Sequence variants of a minibinder against FabZ

The target is 3-hydroxyacyl-[acyl-carrier-protein] dehydratase FabZ.

Target sequence: MDIHAIVKQLPHRYPFLLVDKVIELERNTRIKAIKNVTCNEPYFMGHFPGRPVMPGVLILEALAQAAGLLAFDAMGKVPDENNLYYLVGIDGARFKRPVEPGDQLILAITIDRVRGGIWKFKGLASVGDEVACEAELMCTMRSVGEPDRS

Starting binder sequence: GESEKEALRKMYFRFIKKLLGAEKQVVEFYPLSEELKAEAYKQIEKLQKALDKESQDAFYKAFEEASKILKEKGLVPLAEVIKIIKNKFDRAMQ

Predicted structure:
């Protein structure tokens, strides 16, 4: 799945689209995606002079976007004005090395369980053989253009 | 309904608190003096404590105060990262 397909499956755009390519996708099971980290990322402005470091919240966001691609594929849906994907929880987040320009993040997501519209994922962001971040992610989909119903 | 919206709202306060905790971990990797790391931890922890109140006004007030202090200490990039987290909170509260 190239960037042209990704932009149809995710609502995120520059500068907050953090998935460049999907390299593996097994429906209802797992995804591997790529984020190429470059020196031209807007979040490196002043963060930090002489030593750029990718913010942890953006590593988690990249994992959440890969999880979103897996969830929309599993549901056979695309995001539109009536369907929003919400990251609503993280657990066990651990950061094991800095992520810097020149790194290629491999974003590996596995569906852990789906119960009552809540999706739980295991997420792993790696650079080569080194783990950069691991986390459990919890997401839900919420319809936007429909009347609220008790 | 209304009770479902309130439960989701409480989940977002906890979620934003955990995002701040994740950012606090990454501060360890930043090329900052121990004094500046301690200031970064302090400001993130104040934001986390404000989220325990489950009040949007309390969080926004704490955010403005933390952002001001971080910028005064020369930690503008951290203030920008905290702003990314605040913007996610804003979107969740719509």
């Amino acid at each position: 799945m190239d960037i042209h397909a990704i932009v149809k499956q995710l609502p995120h755009r520059y500068p907050f689209l953090l998935v460049d390519k999907v390299i593996e996708l097994e429906r209802n099971t797992r995804i591997k995606a790529i984020k190429n980290v470059t020196c031209n990322e807007p979040y490196f402005m002043g963060h930090f002079p002489g030593r750029p470091v990718m913010p942890g919240v953006l590593i988690l966001e990249a994992l959440a976007q890969a999880a979103g691609l897996l969830a929309f594929d599993a549901m056979g849906k695309v995001p539109d004005e009536n369907n929003l994907y919400y990251l609503v929880g993280i657990d066990g987040a651990r950061f094991k090395r800095p992520v810097e320009p020149g790194d290629q993040l491999i974003l590996a997501i596995t569906i852990d369980r789906v119960r009552g519209g809540i999706w739980k994922f295991k997420g792993l962001a790696s650079v080569g053989d080194e783990v950069a971040c691991e986390a459990e992610l919890m997401c839900t989909m919420r319809s936007v253009g429909e009347p609220d119903r008790s | 309904g209304e009770s479902e919206k309130e439960a989701l709202r409480k989940m977002y306060f906890r979620f934003i608190k955990k995002l701040l905790g994740a950012e606090k971990q990454v501060v360890e990797f930043y090329p900052l003096s121990e004094e500046l790391k301690a200031e970064a931890y302090k400001q993130i922890e104040k934001l986390q404590k404000a989220l325990d109140k489950e009040s949007q006004d309390a969080f926004y007030k704490a955010f403005e105060e933390a952002s001001k202090i971080l910028k005064e200490k020369g930690l503008v990039p951290l203030a920008e990262v905290i702003k990314i987290i605040k913007n996610k909170f804003d979107r969740a509260m719509q």

All structures and binding effects are computed from modelled interfaces rather than measured.

Design 1 makes the mutation V81T in helix 4 of the binder, where valine rests against target P55. Once this variant is considered, binding is expected to increase relative to the starting sequence. T81 keeps the P55 contact, and binder E23 gains a hydrogen bond to the backbone of target V57, although binder F15 and V26 lose contact with target I90 and G56, respectively. Threonine is close to valine in size, and its hydroxyl may suit a site near polar backbone groups. This design becomes the parent sequence.

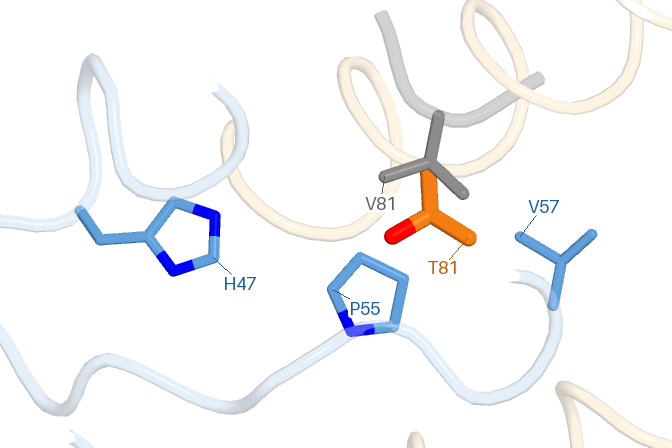
V81T beside target H47, P55 and V57, with the old side chain in gray, the new one in orange and target residues in blue. Here and below, any dashes link polar atoms that lie close in one sampled model; only those that persist from model to model count as bonds in the text.

Design 2 combines E23W and V26M in helix 1 with I84F in helix 4. In the parent sequence, E23 hydrogen-bonds to the backbone of target G56 and V57, V26 touches target F95, and I84 lies against target V57 and L58. Taken as a set, the mutations appear to strongly disfavor predicted binding, and they are dropped. W23 touches V57 without the hydrogen bonds, M26 also reaches target G56, and F84 adds target F16. Binder K18 loses its bond to the target I90 backbone, and T81 leaves target P55. Added bulk probably fails to repay the lost polar contacts, though no single mutation can be blamed.

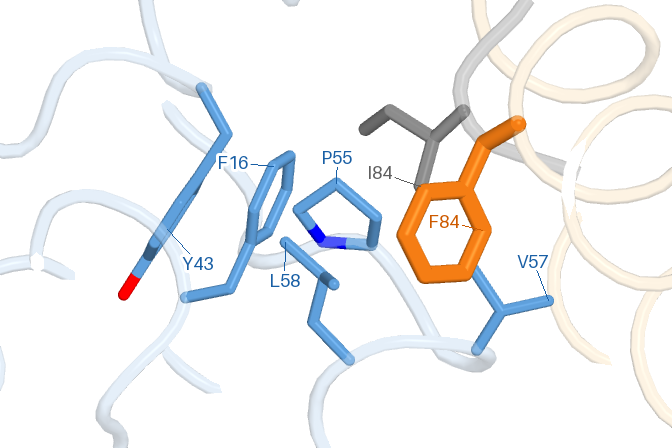
I84F with target F16, Y43, P55, V57 and L58.

Design 3 pairs E4D in helix 1 with L32I in the following loop. E4 touches target R149, while L32 has no stable partner in the parent sequence. Under these mutations, predicted affinity goes up. D4 makes no lasting contact, I32 meets target F48, and binder V76 gains a contact with target G46. A closer nonpolar fit against this target loop is a plausible cause, but the mutations are not tested separately. Both are carried forward.

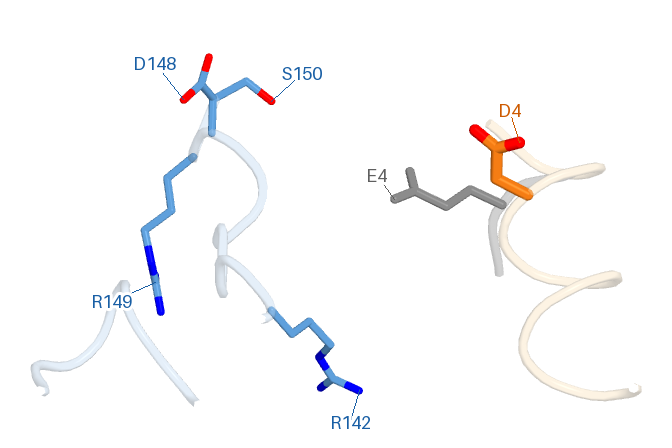
E4D with target R142, D148, R149 and S150.

Design 4 introduces K18R and E23D in helix 1 and E80D in helix 4. K18 lies against target I90, E23 bonds to the backbone of target G56 and V57, and E80 only grazes target M45. The computed verdict is greatly reduced binding, so the parent sequence stays. D23 retains the backbone bonds, R18 adds one to I90, and D80 still skims M45. Elsewhere, binder Y12 and V76 lose their contacts with target V88 and G46. The shorter aspartate may pull helix 1 out of position, but the local contacts do not explain so large a loss.

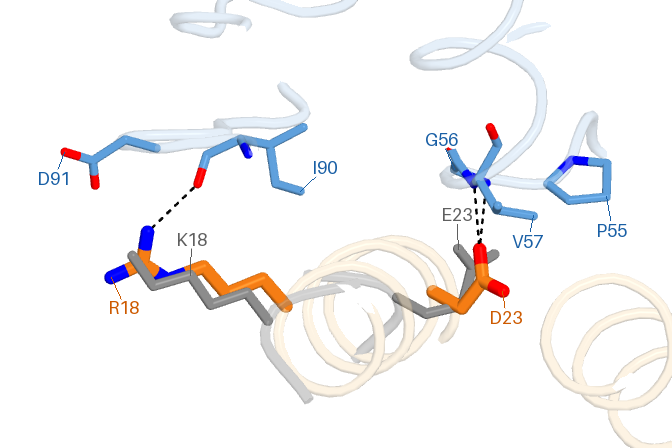
E23D and K18R with target P55, G56, V57, I90 and D91.

Design 5 tests L8K at a helix 1 position where leucine has no consistent contact with the target. Probably, L8K leaves the modelled binder holding the target about as tightly as before. The lysine finds no partner either, which likely explains why the added charge matters so little. It is not retained.

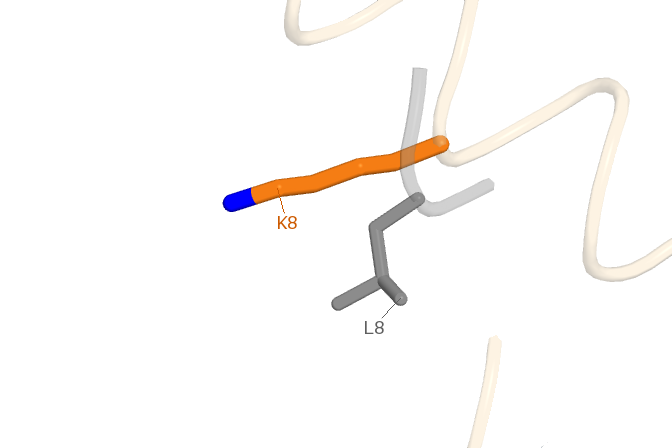
L8K, with no target residue near enough to be drawn.

Design 6 combines Y12R in helix 1 with I84T and I85R in helix 4. Y12 covers target V88, both isoleucines touch target V57, and I84 also touches target L58. Once this variant is considered, binding is expected to decrease sharply relative to the parent sequence, which is kept. The binder cannot be placed reliably on the target, so its new contacts are unknown. Polar and charged side chains are presumably poor partners for these nonpolar target residues.

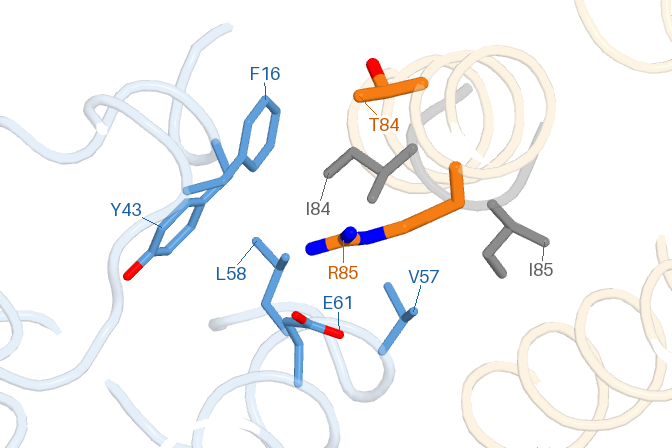
I85R and I84T, laid onto the pose of the parent sequence, with target F16, Y43, V57, L58 and E61.

Design 7 makes L8E in helix 1 along with R91F and A92L in helix 4. None of the original residues engages the target steadily. Taken together, the mutations appear to favor binding in the prediction. E8 forms a salt bridge with target R142, while F91 and L92 both settle against target Y86. The interface seems to grow through charge pairing and burial of an aromatic ring, though their separate contributions are unknown. This design becomes the parent sequence.

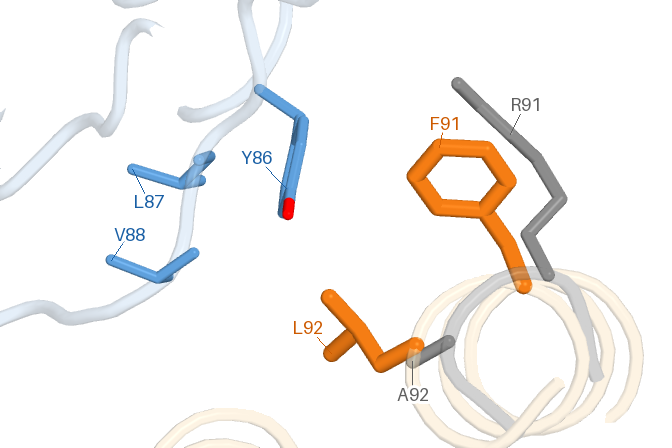
A92L and R91F with target Y86, L87 and V88.

Design 8 places P31S in the loop after helix 1, where proline leans on target R51. Under P31S, computed affinity holds roughly steady. S31 only brushes R51, while binder F29 picks up a contact with target V53. These small changes may offset each other, and the rigid proline ring does not seem essential. The parent sequence keeps P31.

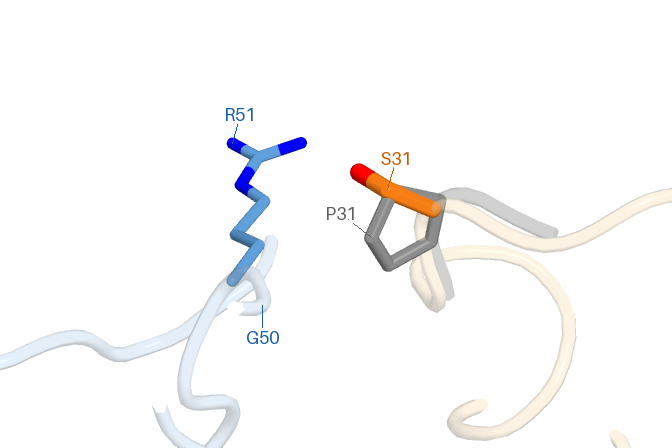
P31S with target G50 and R51.

Design 9 changes helix 1 with F15Y, E23F and F29T. F15 lies along the target strand from L87 to I90, E23 bonds to the backbone of target G56 and V57, and F29 spans the target loop from F95 to P98. The predicted verdict is much weaker binding, and the mutations are discarded. No dependable binding geometry emerges. Phenylalanine cannot reproduce the glutamate's hydrogen bonds, threonine offers less surface than a ring, and tyrosine may bury a hydroxyl, so any of the three could contribute.

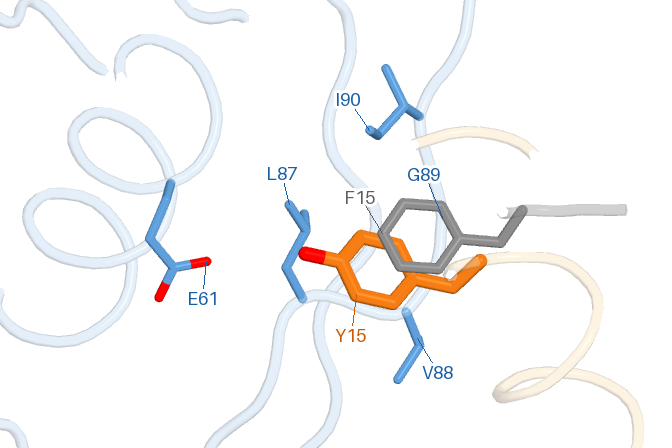
F15Y with target E61, L87, V88, G89 and I90.

Design 10 pairs Q25L in helix 1 with I85N in helix 4. Q25 hydrogen-bonds to the backbone of target A93 and F95 and also rests on F95, while I85 touches target V57. Probably, this pair leaves the modelled binder attached far less tightly, and it is not kept. L25 still touches F95 but has no backbone bonds, N85 remains against V57, and binder F91 gains a contact with target L84. The likely costs are the lost hydrogen bonds and a polar amide placed against a nonpolar side chain, in unknown proportion.

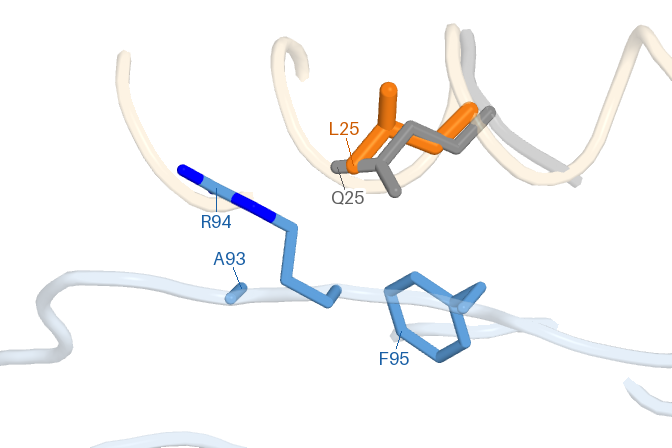
Q25L with target A93, R94 and F95.

Design 11 introduces F15W, E23L and F29E in helix 1. The original residues contact target L87 to I90, the target backbone at G56 and V57, and target F95 to P98, respectively. Once these mutations are considered, binding is expected to fall far below that of the parent sequence, which stands. The modelled complex is too uncertain for contacts to be assigned. Tryptophan may crowd the strand, a leucine side chain cannot accept hydrogen bonds, and glutamate may cover the loop poorly.

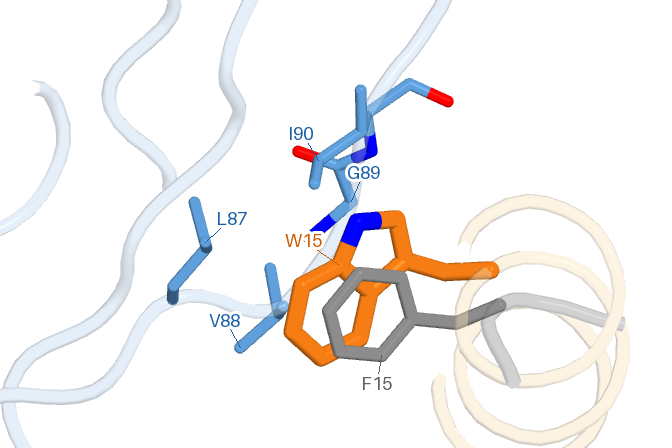
F15W with target L87, V88, G89 and I90.

Design 12 combines K18R and E23R in helix 1 with K88H in helix 4. K18 touches target I90, E23 bonds to target G56 and V57, and K88 forms a salt bridge with target E61. Taken as a group, the mutations appear to heavily disfavor computed binding, and none is kept. The prediction does not settle on a bound arrangement. Arginine at position 23 would present hydrogen-bond donors to backbone amides that need an acceptor, and the shorter, mostly neutral histidine would probably give up the salt bridge.

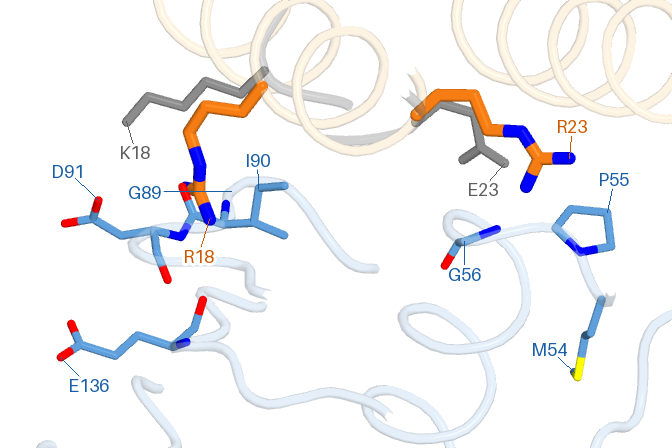
E23R and K18R, superimposed on the pose of the parent sequence, with target M54, P55, G56, G89, I90, D91 and E136.

Design 13 makes F15V and F29E, replacing the helix 1 rings that lie on target L87 to I90 and F95 to P98. Under this pair, predicted affinity goes down steeply, and the parent sequence is unchanged. V15 reaches only target V88 and G89, E29 has no stable partner, and binder I84 loses target V57. New contacts from binder L19 to target I90 and from binder A22 to target F95 evidently do not compensate. The loss of broad aromatic packing at one or both sites is the likely cause.

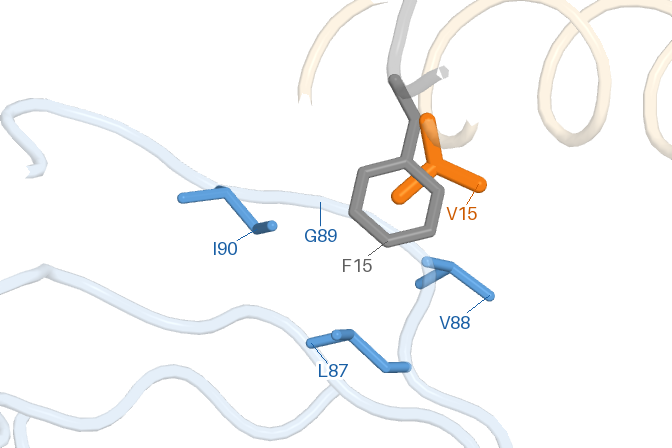
F15V with target L87, V88, G89 and I90.

Design 14 tests F29Y alone, at the helix 1 ring that covers target F95, K96, R97 and P98. The modelled verdict is essentially unchanged binding. Y29 stays against R97 and P98 and hydrogen-bonds to the backbone of F95, K96 and R97. These bonds may only repay the cost of removing water from the hydroxyl and of the reduced packing. The parent sequence keeps F29.

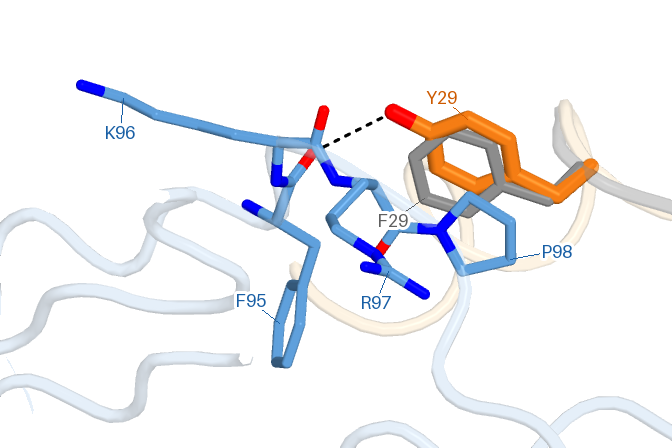
F29Y with target F95, K96, R97 and P98.

Design 15 makes F29L, again replacing the ring that spans target F95 to P98. Probably, F29L leaves the binder less tightly bound in the prediction, and it is not adopted. L29 keeps target R97 and P98 but loses F95 and K96, although binder A22 now touches target F95. Alongside the tyrosine result, this suggests that the site needs the reach and flat face of a ring as well as nonpolar character.

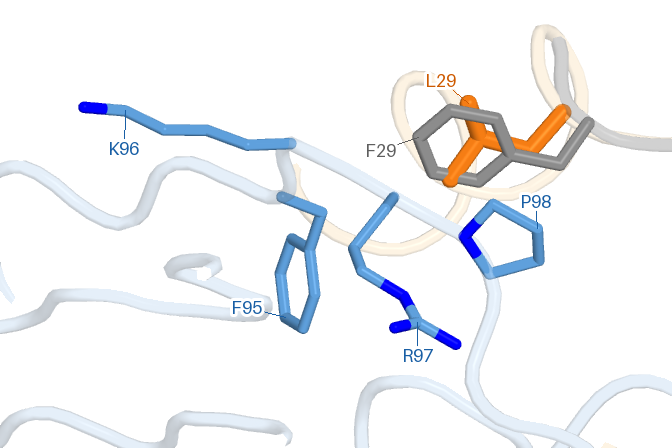
F29L with target F95, K96, R97 and P98.

Design 7 is the best overall. It carries E4D, L8E, L32I, V81T, R91F and A92L, has a confidently modelled interface, and is predicted to bind far better than the starting sequence.

Final binder sequence: GESDKEAERKMYFRFIKKLLGAEKQVVEFYPISEELKAEAYKQIEKLQKALDKESQDAFYKAFEEASKILKEKGLVPLAETIKIIKNKFDFLMQ

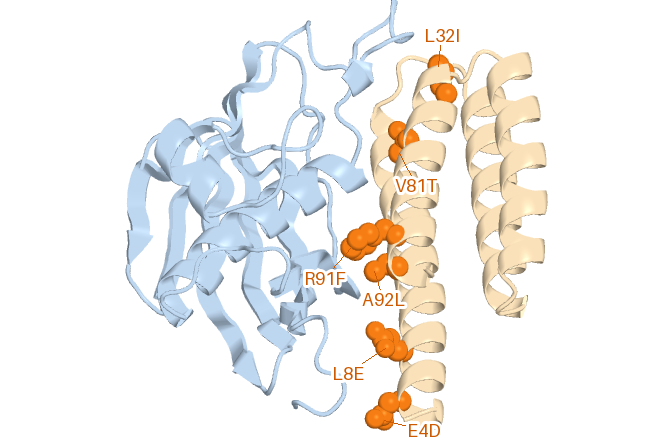
The final complex, with the target in pale blue, the binder in pale orange and side chains that differ from the start as orange spheres.

The predictions favor a binder that combines nonpolar packing with hydrogen bonds to the exposed backbone of FabZ. On binder helix 1, this means phenylalanine at position 15 against target L87 to I90, and phenylalanine or tyrosine at position 29 against the target loop from F95 to P98. Between them, binder E23 bonds to the backbone of target G56 and V57, and binder Q25 to that of target A93 and F95. Of these binder positions, only 29 is varied alone, so the other preferences are inferred from combined mutations.

On binder helix 4, the predictions favor threonine at position 81 beside target P55, isoleucines at 84 and 85 over the target V57 and L58 patch, and large nonpolar residues at 91 and 92 against target Y86. The favored design also keeps binder Y12 on target V88 and pairs binder E8 and K88 with the opposite charges of target R142 and E61. Binder position 31 tolerates serine. The predictions disfavor designs that shrink the aromatic anchors, put polar residues at binder positions 84 and 85, or replace E23 or Q25, and even a set of charge-preserving substitutions can carry a large predicted cost.